The target was the uncharacterized isomerase mll1393 from Mesorhizobium japonicum.

Target sequence: MQTRNYLLYDVFTTERLAGNPLAVVLDCKGLDTIAMQAIAREFNLSETVFVLPPDNPKHKNRIRIFTPDYEMPFAGHPTVGSAIALAELAGESGAGIFVLEENIGPVRCAVSRHDGAAFAEFDLAKLPEPLQLEADPQAIGAALGLAPHEIGFENHRVAFWSAGVPYVTIPVANLEAAGRIRLDNQAWSELAPRKSEWAFASPYVYCRETVNHESAFHVRMIVPGTPSYEDPATGSAAAAFAGAIMHFDAPTDGISQLWIEQGLEMGRPSRIRLELTVQGGKLASARIGGHAVKVADGKLFI

Starting nanobody, numbered sequentially along the chain: ELQLVESGGGLVQAGGSLTVSCAASGFTFSRYTMGWSRQAPGKERELVAGISSGGSTYYADTVKGRFTISRDNAKNTLYLQMNSLKPEDTAMYYCARGDYGRYDYPYFDYWGQGTQVTVSG

Folding the sequences together gives this model.
Amino acid sequence: MQTRNYLLYDVFTTERLAGNPLAVVLDCKGLDTIAMQAIAREFNLSETVFVLPPDNPKHKNRIRIFTPDYEMPFAGHPTVGSAIALAELAGESGAGIFVLEENIGPVRCAVSRHDGAAFAEFDLAKLPEPLQLEADPQAIGAALGLAPHEIGFENHRVAFWSAGVPYVTIPVANLEAAGRIRLDNQAWSELAPRKSEWAFASPYVYCRETVNHESAFHVRMIVPGTPSYEDPATGSAAAAFAGAIMHFDAPTDGISQLWIEQGLEMGRPSRIRLELTVQGGKLASARIGGHAVKVADGKLFI
Amino acid sequence: ELQLVESGGGLVQAGGSLTVSCAASGFTFSRYTMGWSRQAPGKERELVAGISSGGSTYYADTVKGRFTISRDNAKNTLYLQMNSLKPEDTAMYYCARGDYGRYDYPYFDYWGQGTQVTVSG
């Protein structure tokens, strides 16, 4: 019987008890996959990270990422949270760059401080691409409990984008409309495109009106189900959403940094930073980043 | 409103074959992952087979090579062809529907009443 130390972080927030929670289990050499999955189920958070020695000694660590039910090859808030947690554990307070080995491959992470809080960001491995969706605003409205005229704003329209995980990006008129959405699972199942052979894509609802004046957009992401689940902060969806921003807003050449607020309605306010590098009217690169804050630590007796 | 009605269970000799079917209503059948689970007396329910809306299939190791899941979207019907049956296959067989595509793997959250399959010998 051995113990493992763990850290609990809230990711995409400077405030404790907000953002997307992450458990980080330390010193995981010698744990097998079955044990890691059981521990992730015990934490019952969106994801749990298991820290391992790197295969390449020039890299910071290897990490494995588990939901309560299965292992993921990569996920956004676990990468941001792990980068910050590992830097803080090492006593590193200044700017730094290191690599985390993930099942998808090496991920280059930049860790720094912004506004007195730890911040991390990583480059998207895959830029967003458009996917085909034939959407009727009336059907979208019915699935969200909104009138058809509440779907869309300015030149923004319903679209389907992926930077690895596809999302249906759904503009809505304003904060009031966003606050009223209630996902009808059956109606959604009739119009949703697939994200994989086993699953429909999730709605990613957004509007230009924001609660925090520093935010560029207010968003909500709801995973269909019985019951449905609203995610506090969704990095893969923000990555897909960069495609909609490029398509509809067409930012000028240069570097743009946008804060996206999420999780406000479900009670875990979160902020994701999206950085867009535009060259010749095209997205050349993008970054997902955010803050994270330590909430707790402890020991697992396993 | 949502209904899954299994049929075709019965008594069969070891080594025999049986097809069970499931009539579905109250949802757009062709858009959902469907599957079969079973529960033997005194045992936990186990996933037997799954089939996605696009026709991809999954089988538990205990039935692989002997059972075939299929669907007829025009008739809103799910099938399980069971060959080379063993006494260990004796169980109540439940038709199952996937949760609205929430999980990126075969996962089921709604079941019918079941049909009994009994393998003698």

Every structure and effect described here came from a model that predicts and scores interfaces, and none was measured.

Round 1 tried G101Y in the binder's CDR3, where Gly101 made a backbone-to-backbone hydrogen bond with target Phe200. With this mutation, the nanobody was predicted to bind less strongly than the starting design, which remained the current lead. Tyr101 lay against target Lys195 and Ala199, and its backbone bonded to target Pro224 instead of Phe200. Binder Arg102 also lost its bond to the target Pro227 backbone. Making room for a ring probably pulled the loop out of an arrangement that glycine allowed.

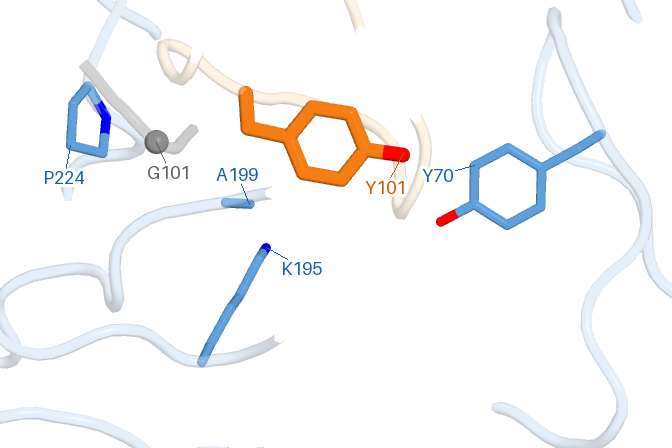
G101Y near target Lys195, Ala199 and Pro224, with the old binder overlaid on the new pose, the old residue gray, the new one orange and the target blue. In every panel, a dashed line is a polar contact in that particular model; a bond that most other predictions lack is treated as absent in the text.

Round 2 paired T33A in CDR1 with Y107S in CDR3. Binder Thr33 rested against target Trp198, while Tyr107 had no stable partner on the target. For predicted binding, the pair was slightly beneficial, and it entered the current lead. Ala33 still met Trp198, suggesting that a methyl group sufficed beside the indole ring. Ser107 made no lasting contact, but binder Tyr105 gained a hydrogen bond to target Asp69. Neither mutation could be credited alone.

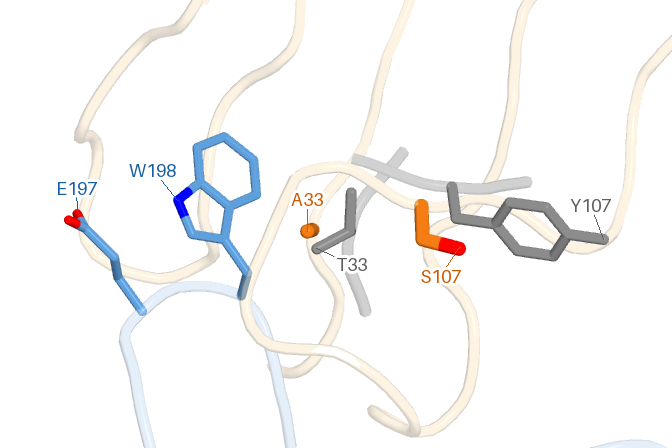
T33A and Y107S, with target Glu197 and Trp198.

Round 3 made S52N in CDR2, where the serine sat against target Glu197 and Trp198. In silico, affinity declined slightly relative to the current lead, so serine stayed. Asn52 kept the Trp198 contact and bonded to the Glu197 backbone, but binder Arg31 left target Phe200 and binder Tyr105 left target Asp69. The longer side chain may have won its local bond at the expense of the fit elsewhere.

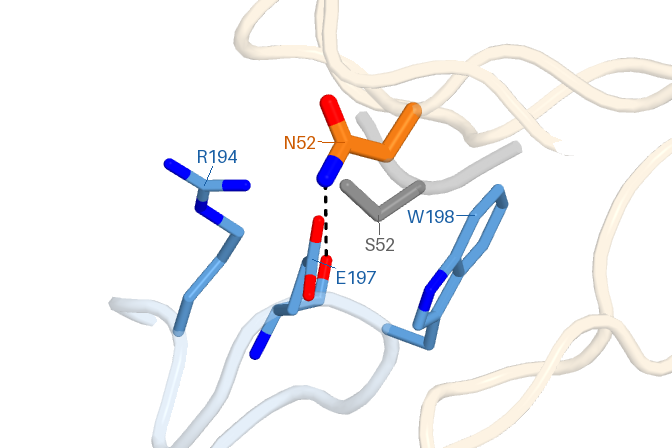
S52N beside target Arg194, Glu197 and Trp198.

Round 4 tested R97K at the base of CDR3, where the arginine had no consistent contact with the target. The variant was expected to bind about as strongly as the current lead and was not kept. Lys97 likewise stayed off the target, although a few contacts changed elsewhere. Exchanging one positive side chain for another seemed to matter little here.

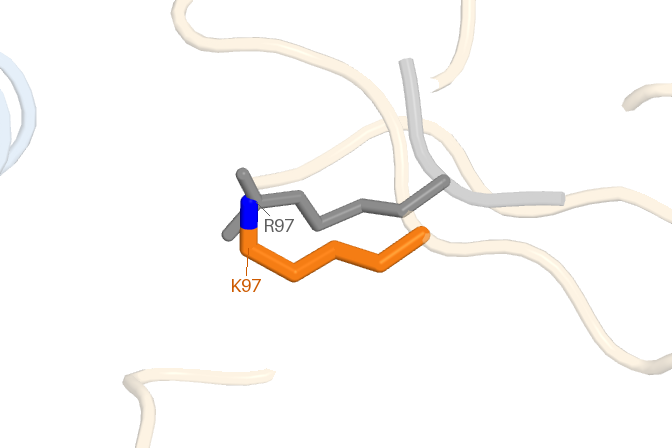
R97K, with no target residue near enough to draw.

Round 5 combined G98L and S107Y, at CDR3 positions that had no stable hold on the target. The combination was detrimental to modelled binding and was dropped. Leu98 found no steady partner, while Tyr107 bonded to the target Thr226 backbone. The binder's pose shifted, with its Tyr100 leaving target Asn185, Pro224 and Gly225 for Trp198 and Ala199. The added bulk may have displaced the loop, though either mutation could have been responsible.

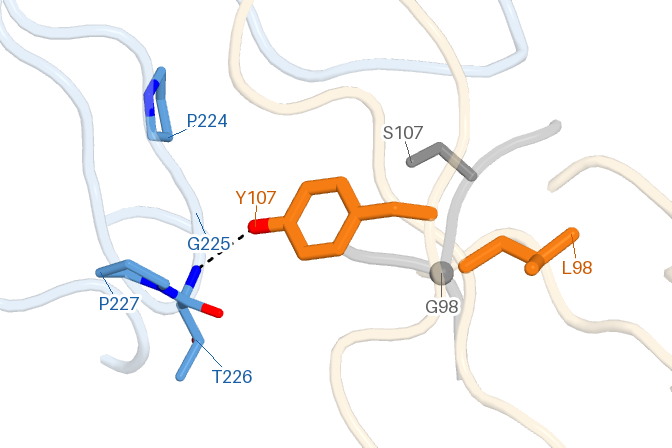
G98L and S107Y near target Pro224 through Pro227, with the old binder overlaid on the new pose.

Round 6 changed the same uncommitted glycine on its own, with G98Q. Computed affinity improved, and this variant became the current lead. Gln98 hydrogen-bonded to the target Trp198 backbone. Next door, binder Asp99 regained contacts seen in the starting design, lying against target Gly225 and bonding to the backbone and side chain of target Thr226. The flexible amide plausibly helped both by reaching the target's main chain and by settling its neighbor.

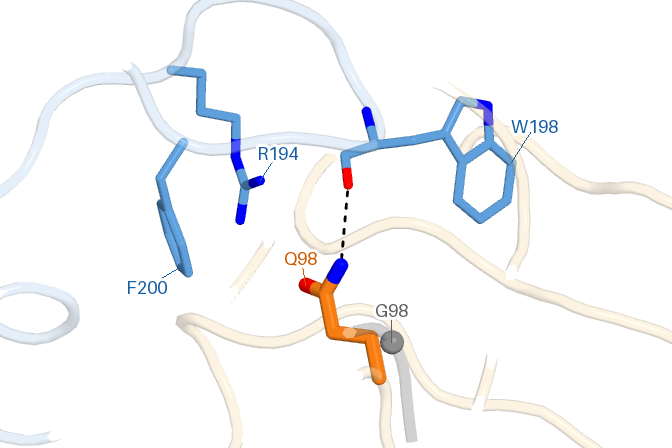
G98Q with target Arg194, Trp198 and Phe200.

Round 7 introduced S107K, replacing a serine that still had no regular target contact. So mutated, the nanobody was predicted to bind more strongly, and the lysine was carried forward. Lys107 lay against target Asp69 and formed a salt bridge with it, while binder Ser53 gained a backbone bond to target Glu197. Binder Gln98 and Arg102 lost their bonds to the target's backbone. The likeliest source of the gain was that lysine supplied the reach and positive charge that serine lacked.

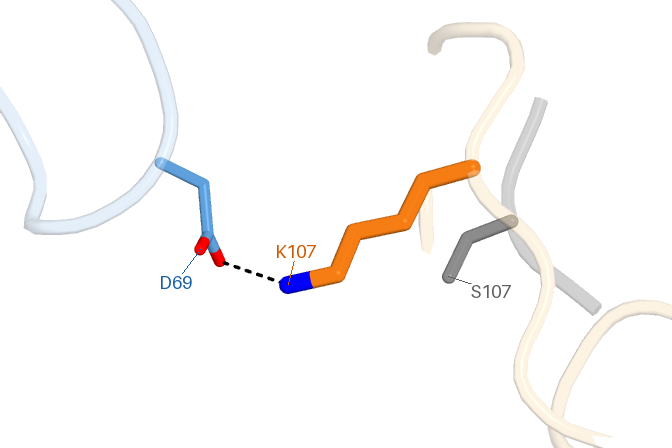
S107K and target Asp69.

Round 8 joined R31Y in CDR1 to S56K in CDR2. Binder Arg31 bonded to the backbones of target Ser189 and Ala192 and lay along Ser189, Glu190 and Phe200, though close to the like charge of target Arg194. Binder Ser56 hydrogen-bonded to target Glu197. For predicted binding the pair was detrimental, and the current lead stood. Tyr31 kept only the Glu190 contact and a bond from its own backbone to Arg194. Lys56 touched Glu197 without forming a salt bridge. The charges looked better matched on paper, but the lost hydrogen bonds probably counted for more.

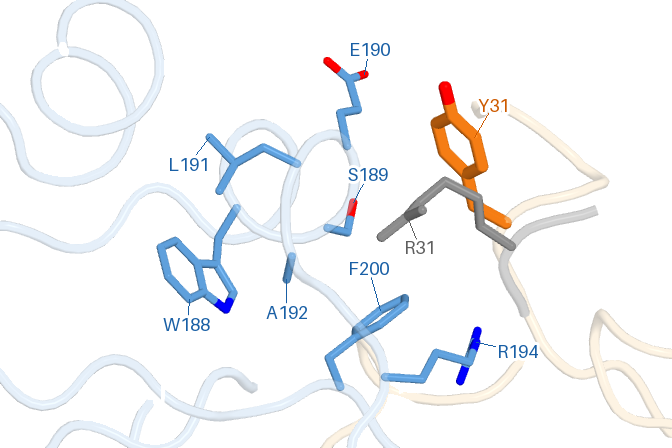
R31Y among target Ser189, Glu190, Ala192, Arg194 and Phe200.

Round 9 tried Q98D with F108Y, at CDR3 positions that only grazed target Trp198. In silico, affinity probably declined, and the variant was set aside. Both new residues remained at the fringe of Trp198, while binder Arg31 lost its packing on target Ser189 and its backbone bond to target Arg194. Contacts at the mutated positions offered no explanation.

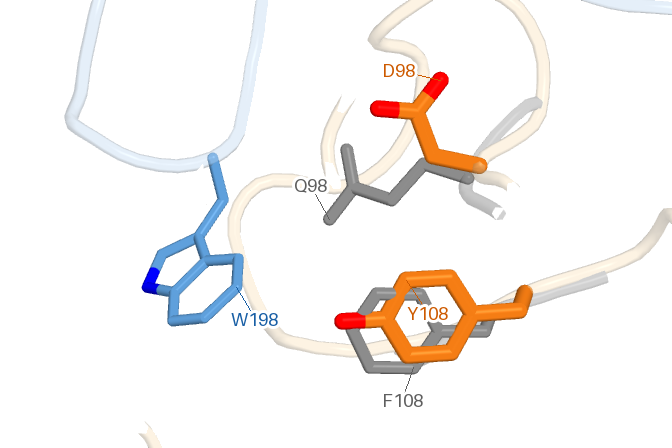
Q98D and F108Y with target Trp198.

Round 10 brought together T28K, Q98D and F108M. Binder Thr28, in CDR1, hydrogen-bonded to target Glu190, and the other two residues skimmed target Trp198. This variant was expected to bind about as strongly as the current lead, which was retained. Lys28 rested on Glu190 with no hydrogen bond or salt bridge, and Asp98 and Met108 stayed peripheral. Binder Tyr100 gained contact with target Thr226 and binder Arg102 recovered its bond to target Pro227, perhaps offsetting the loss.

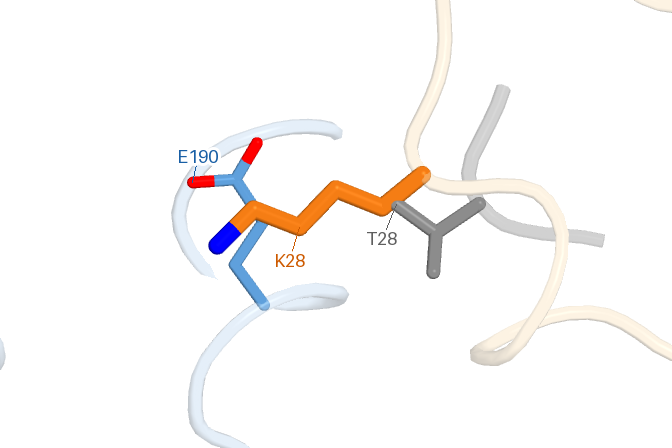
T28K beside target Glu190.

Round 11 again made T28K and Q98D, replacing the same partners of target Glu190 and Trp198, and added D109G at a CDR3 aspartate without steady target contact. This set was highly detrimental to predicted binding and was discarded. Lys28 and Asp98 behaved as before, and Gly109 stayed off the target, but binder Asp99 lost its contact with target Gly225 and its bond to the Thr226 backbone. The contrast with round 10 cast suspicion on D109G, although position 108 also differed. A glycine there may have loosened the base of CDR3.

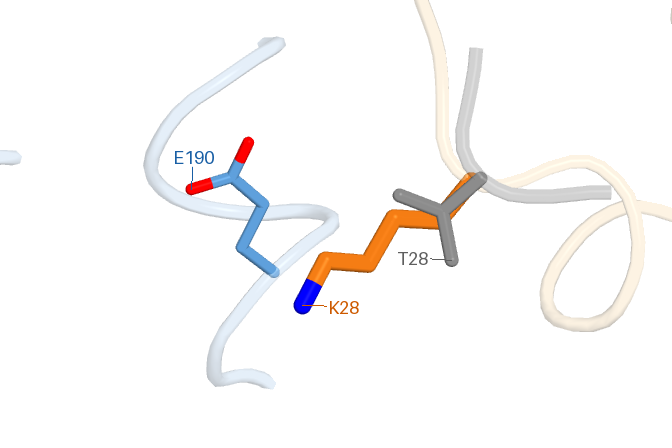
T28K with target Glu190.

Round 12 coupled Q98D with R102K. In the current lead, binder Gln98 brushed target Trp198, and binder Arg102 made only glancing contacts, mostly along the target loop from Val223 to Tyr229. Computed affinity improved slightly, and both mutations were adopted. Lys102 settled against target Gly225, while Asp98 remained marginal. Binder Tyr100 gained contact with target Thr226, as did binder Asp104 with target Ala199. A small adjustment across CDR3 may have produced the gain, which could not be assigned to either mutation.

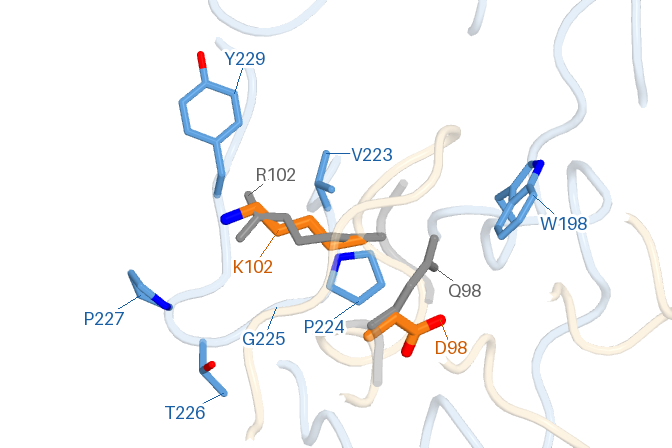
Q98D and R102K with target Trp198 and the loop around Gly225.

Round 13 tested T28K, G50S and K102R. Binder Thr28 bonded to target Glu190, Gly50 in CDR2 hardly reached target Trp198, and binder Lys102 lay on target Gly225. With these mutations, the nanobody was predicted to bind about as strongly, leaving the current lead unchanged. Lys28 again traded a hydrogen bond for simple contact. Ser50 met Trp198, and Arg102 lay against target Pro224 and Gly225 while bonding to the Pro227 backbone. Binder Ser52 and Ser56 lost contacts with target Glu197, so gains and losses may have cancelled.

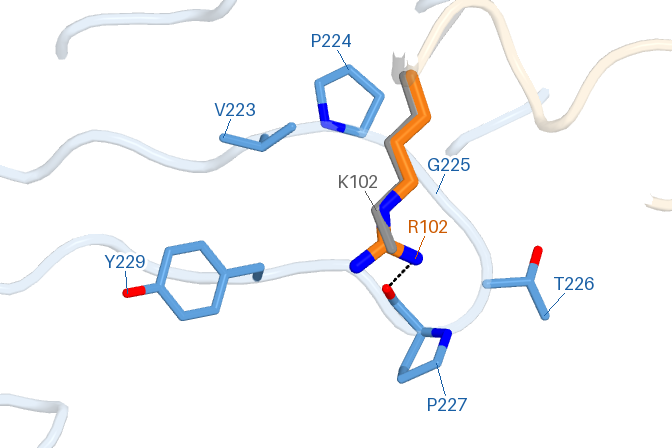
K102R near target Pro224, Gly225 and Pro227.

Round 14 paired Y58W with K102R, replacing a CDR2 tyrosine that leaned on target Trp198 and the lysine beside target Gly225. For modelled binding the pair was neutral, and it was not retained. Trp58 scarcely touched Trp198, so the larger ring brought no closer fit. Arg102 met target Pro224 and again bonded to the Pro227 backbone, possibly compensating.

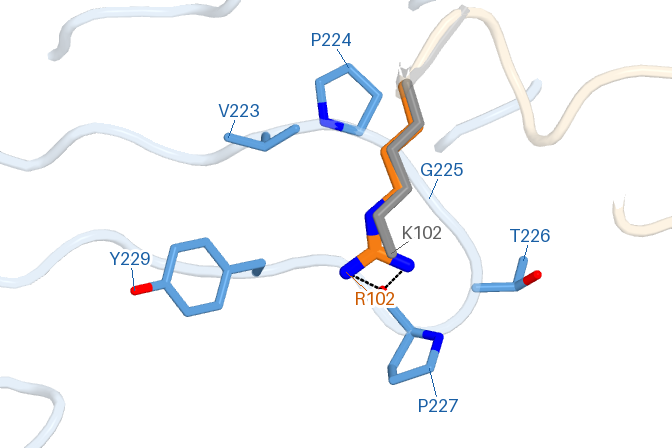
K102R alongside target Val223 through Pro227.

Round 15 combined A33S with K102R, at binder positions touching target Trp198 and Gly225, respectively. In silico, affinity was on par with the current lead, which stayed in place. Ser33 met Trp198 as threonine and alanine had, suggesting that several small side chains suited this spot. Arg102 exchanged the Gly225 contact for its bond to the target Pro227 backbone, with no evident net benefit.

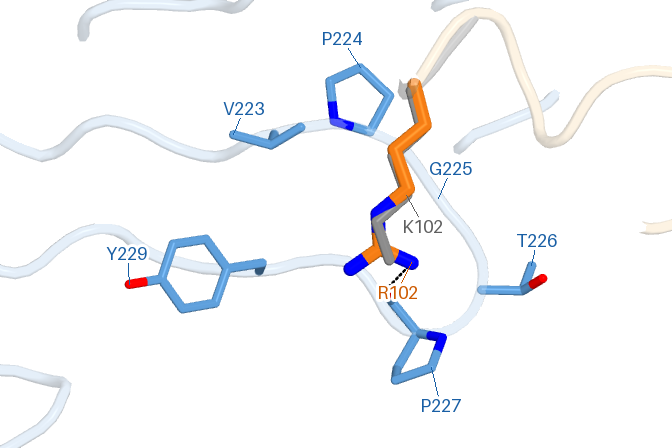
K102R with target Gly225, Thr226 and Pro227.

Round 16 made F27Y, D99N and K102R. Binder Phe27, in CDR1, had no stable target contact. Binder Asp99 lay against target Gly225 and Thr226, bonding to the latter's backbone and side chain, and binder Lys102 touched Gly225. The variant was predicted to bind slightly more strongly and became the current lead. Tyr27 stayed off the target, while Asn99 kept the Gly225 contact and the bond to the Thr226 backbone. Arg102 bonded to the target Pro227 backbone, and binder Tyr100 gained contact with Gly225. Since earlier combinations containing K102R had been neutral, F27Y or D99N may have contributed, but neither was tested alone.

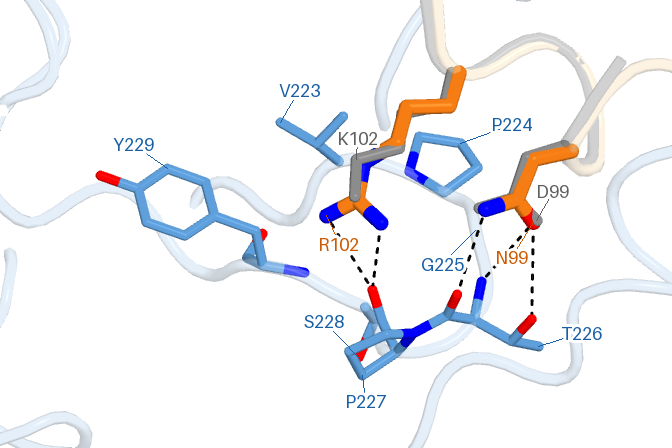
D99N and K102R near target Gly225, Thr226 and Pro227.

That design was the best overall. It differed from the start by F27Y, T33A, G98D, D99N and Y107K, and was predicted to bind far better, with a confidently modelled interface.

Final sequence: ELQLVESGGGLVQAGGSLTVSCAASGYTFSRYAMGWSRQAPGKERELVAGISSGGSTYYADTVKGRFTISRDNAKNTLYLQMNSLKPEDTAMYYCARDNYGRYDYPKFDYWGQGTQVTVSG

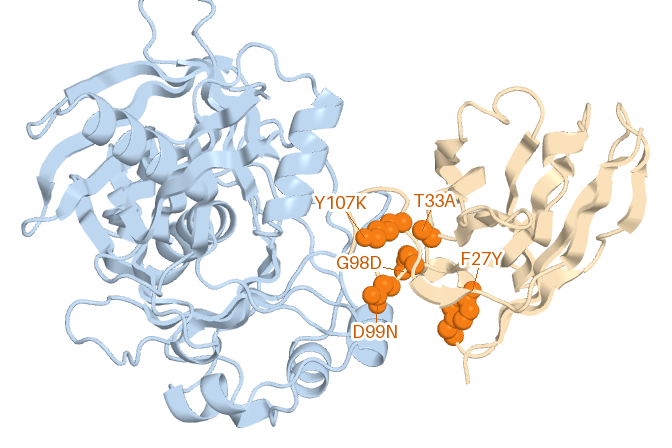
The final complex, with the target pale blue, the binder pale orange and the side chains that differ from the start as orange spheres.

The predictions favored a binder that hydrogen-bonded to this target's exposed backbone and fitted compact side chains around its Trp198. In CDR1, that meant Thr28 bonding to target Glu190, Arg31 reaching the backbones of target Ser189 and Ala192, and Tyr32 bonding to Ser189. A small residue at binder position 33 joined Ser52 and Pro106 against Trp198, while binder Ser53 and Ser56 offered hydroxyls to target Arg194 and Glu197.

In CDR3, the predictions favored lysine at 107, which shared target Asp69 with binder Tyr105, and glycine at 101 against the target Phe200 backbone. Aspartate or asparagine at 99, tyrosine at 100 and either arginine or lysine at 102 held the target loop around Thr226. At binder position 98, glutamine improved on glycine, and aspartate was acceptable in some combinations. The predictions argued against a bulky residue at 101 and, mildly, a longer one at 52. Less certainly, because the mutations came in groups, they disfavored tyrosine at 31, lysine at 56, leucine at 98 and glycine at 109. Placing a lysine near an acidic target residue brought a predicted gain only where a salt bridge formed.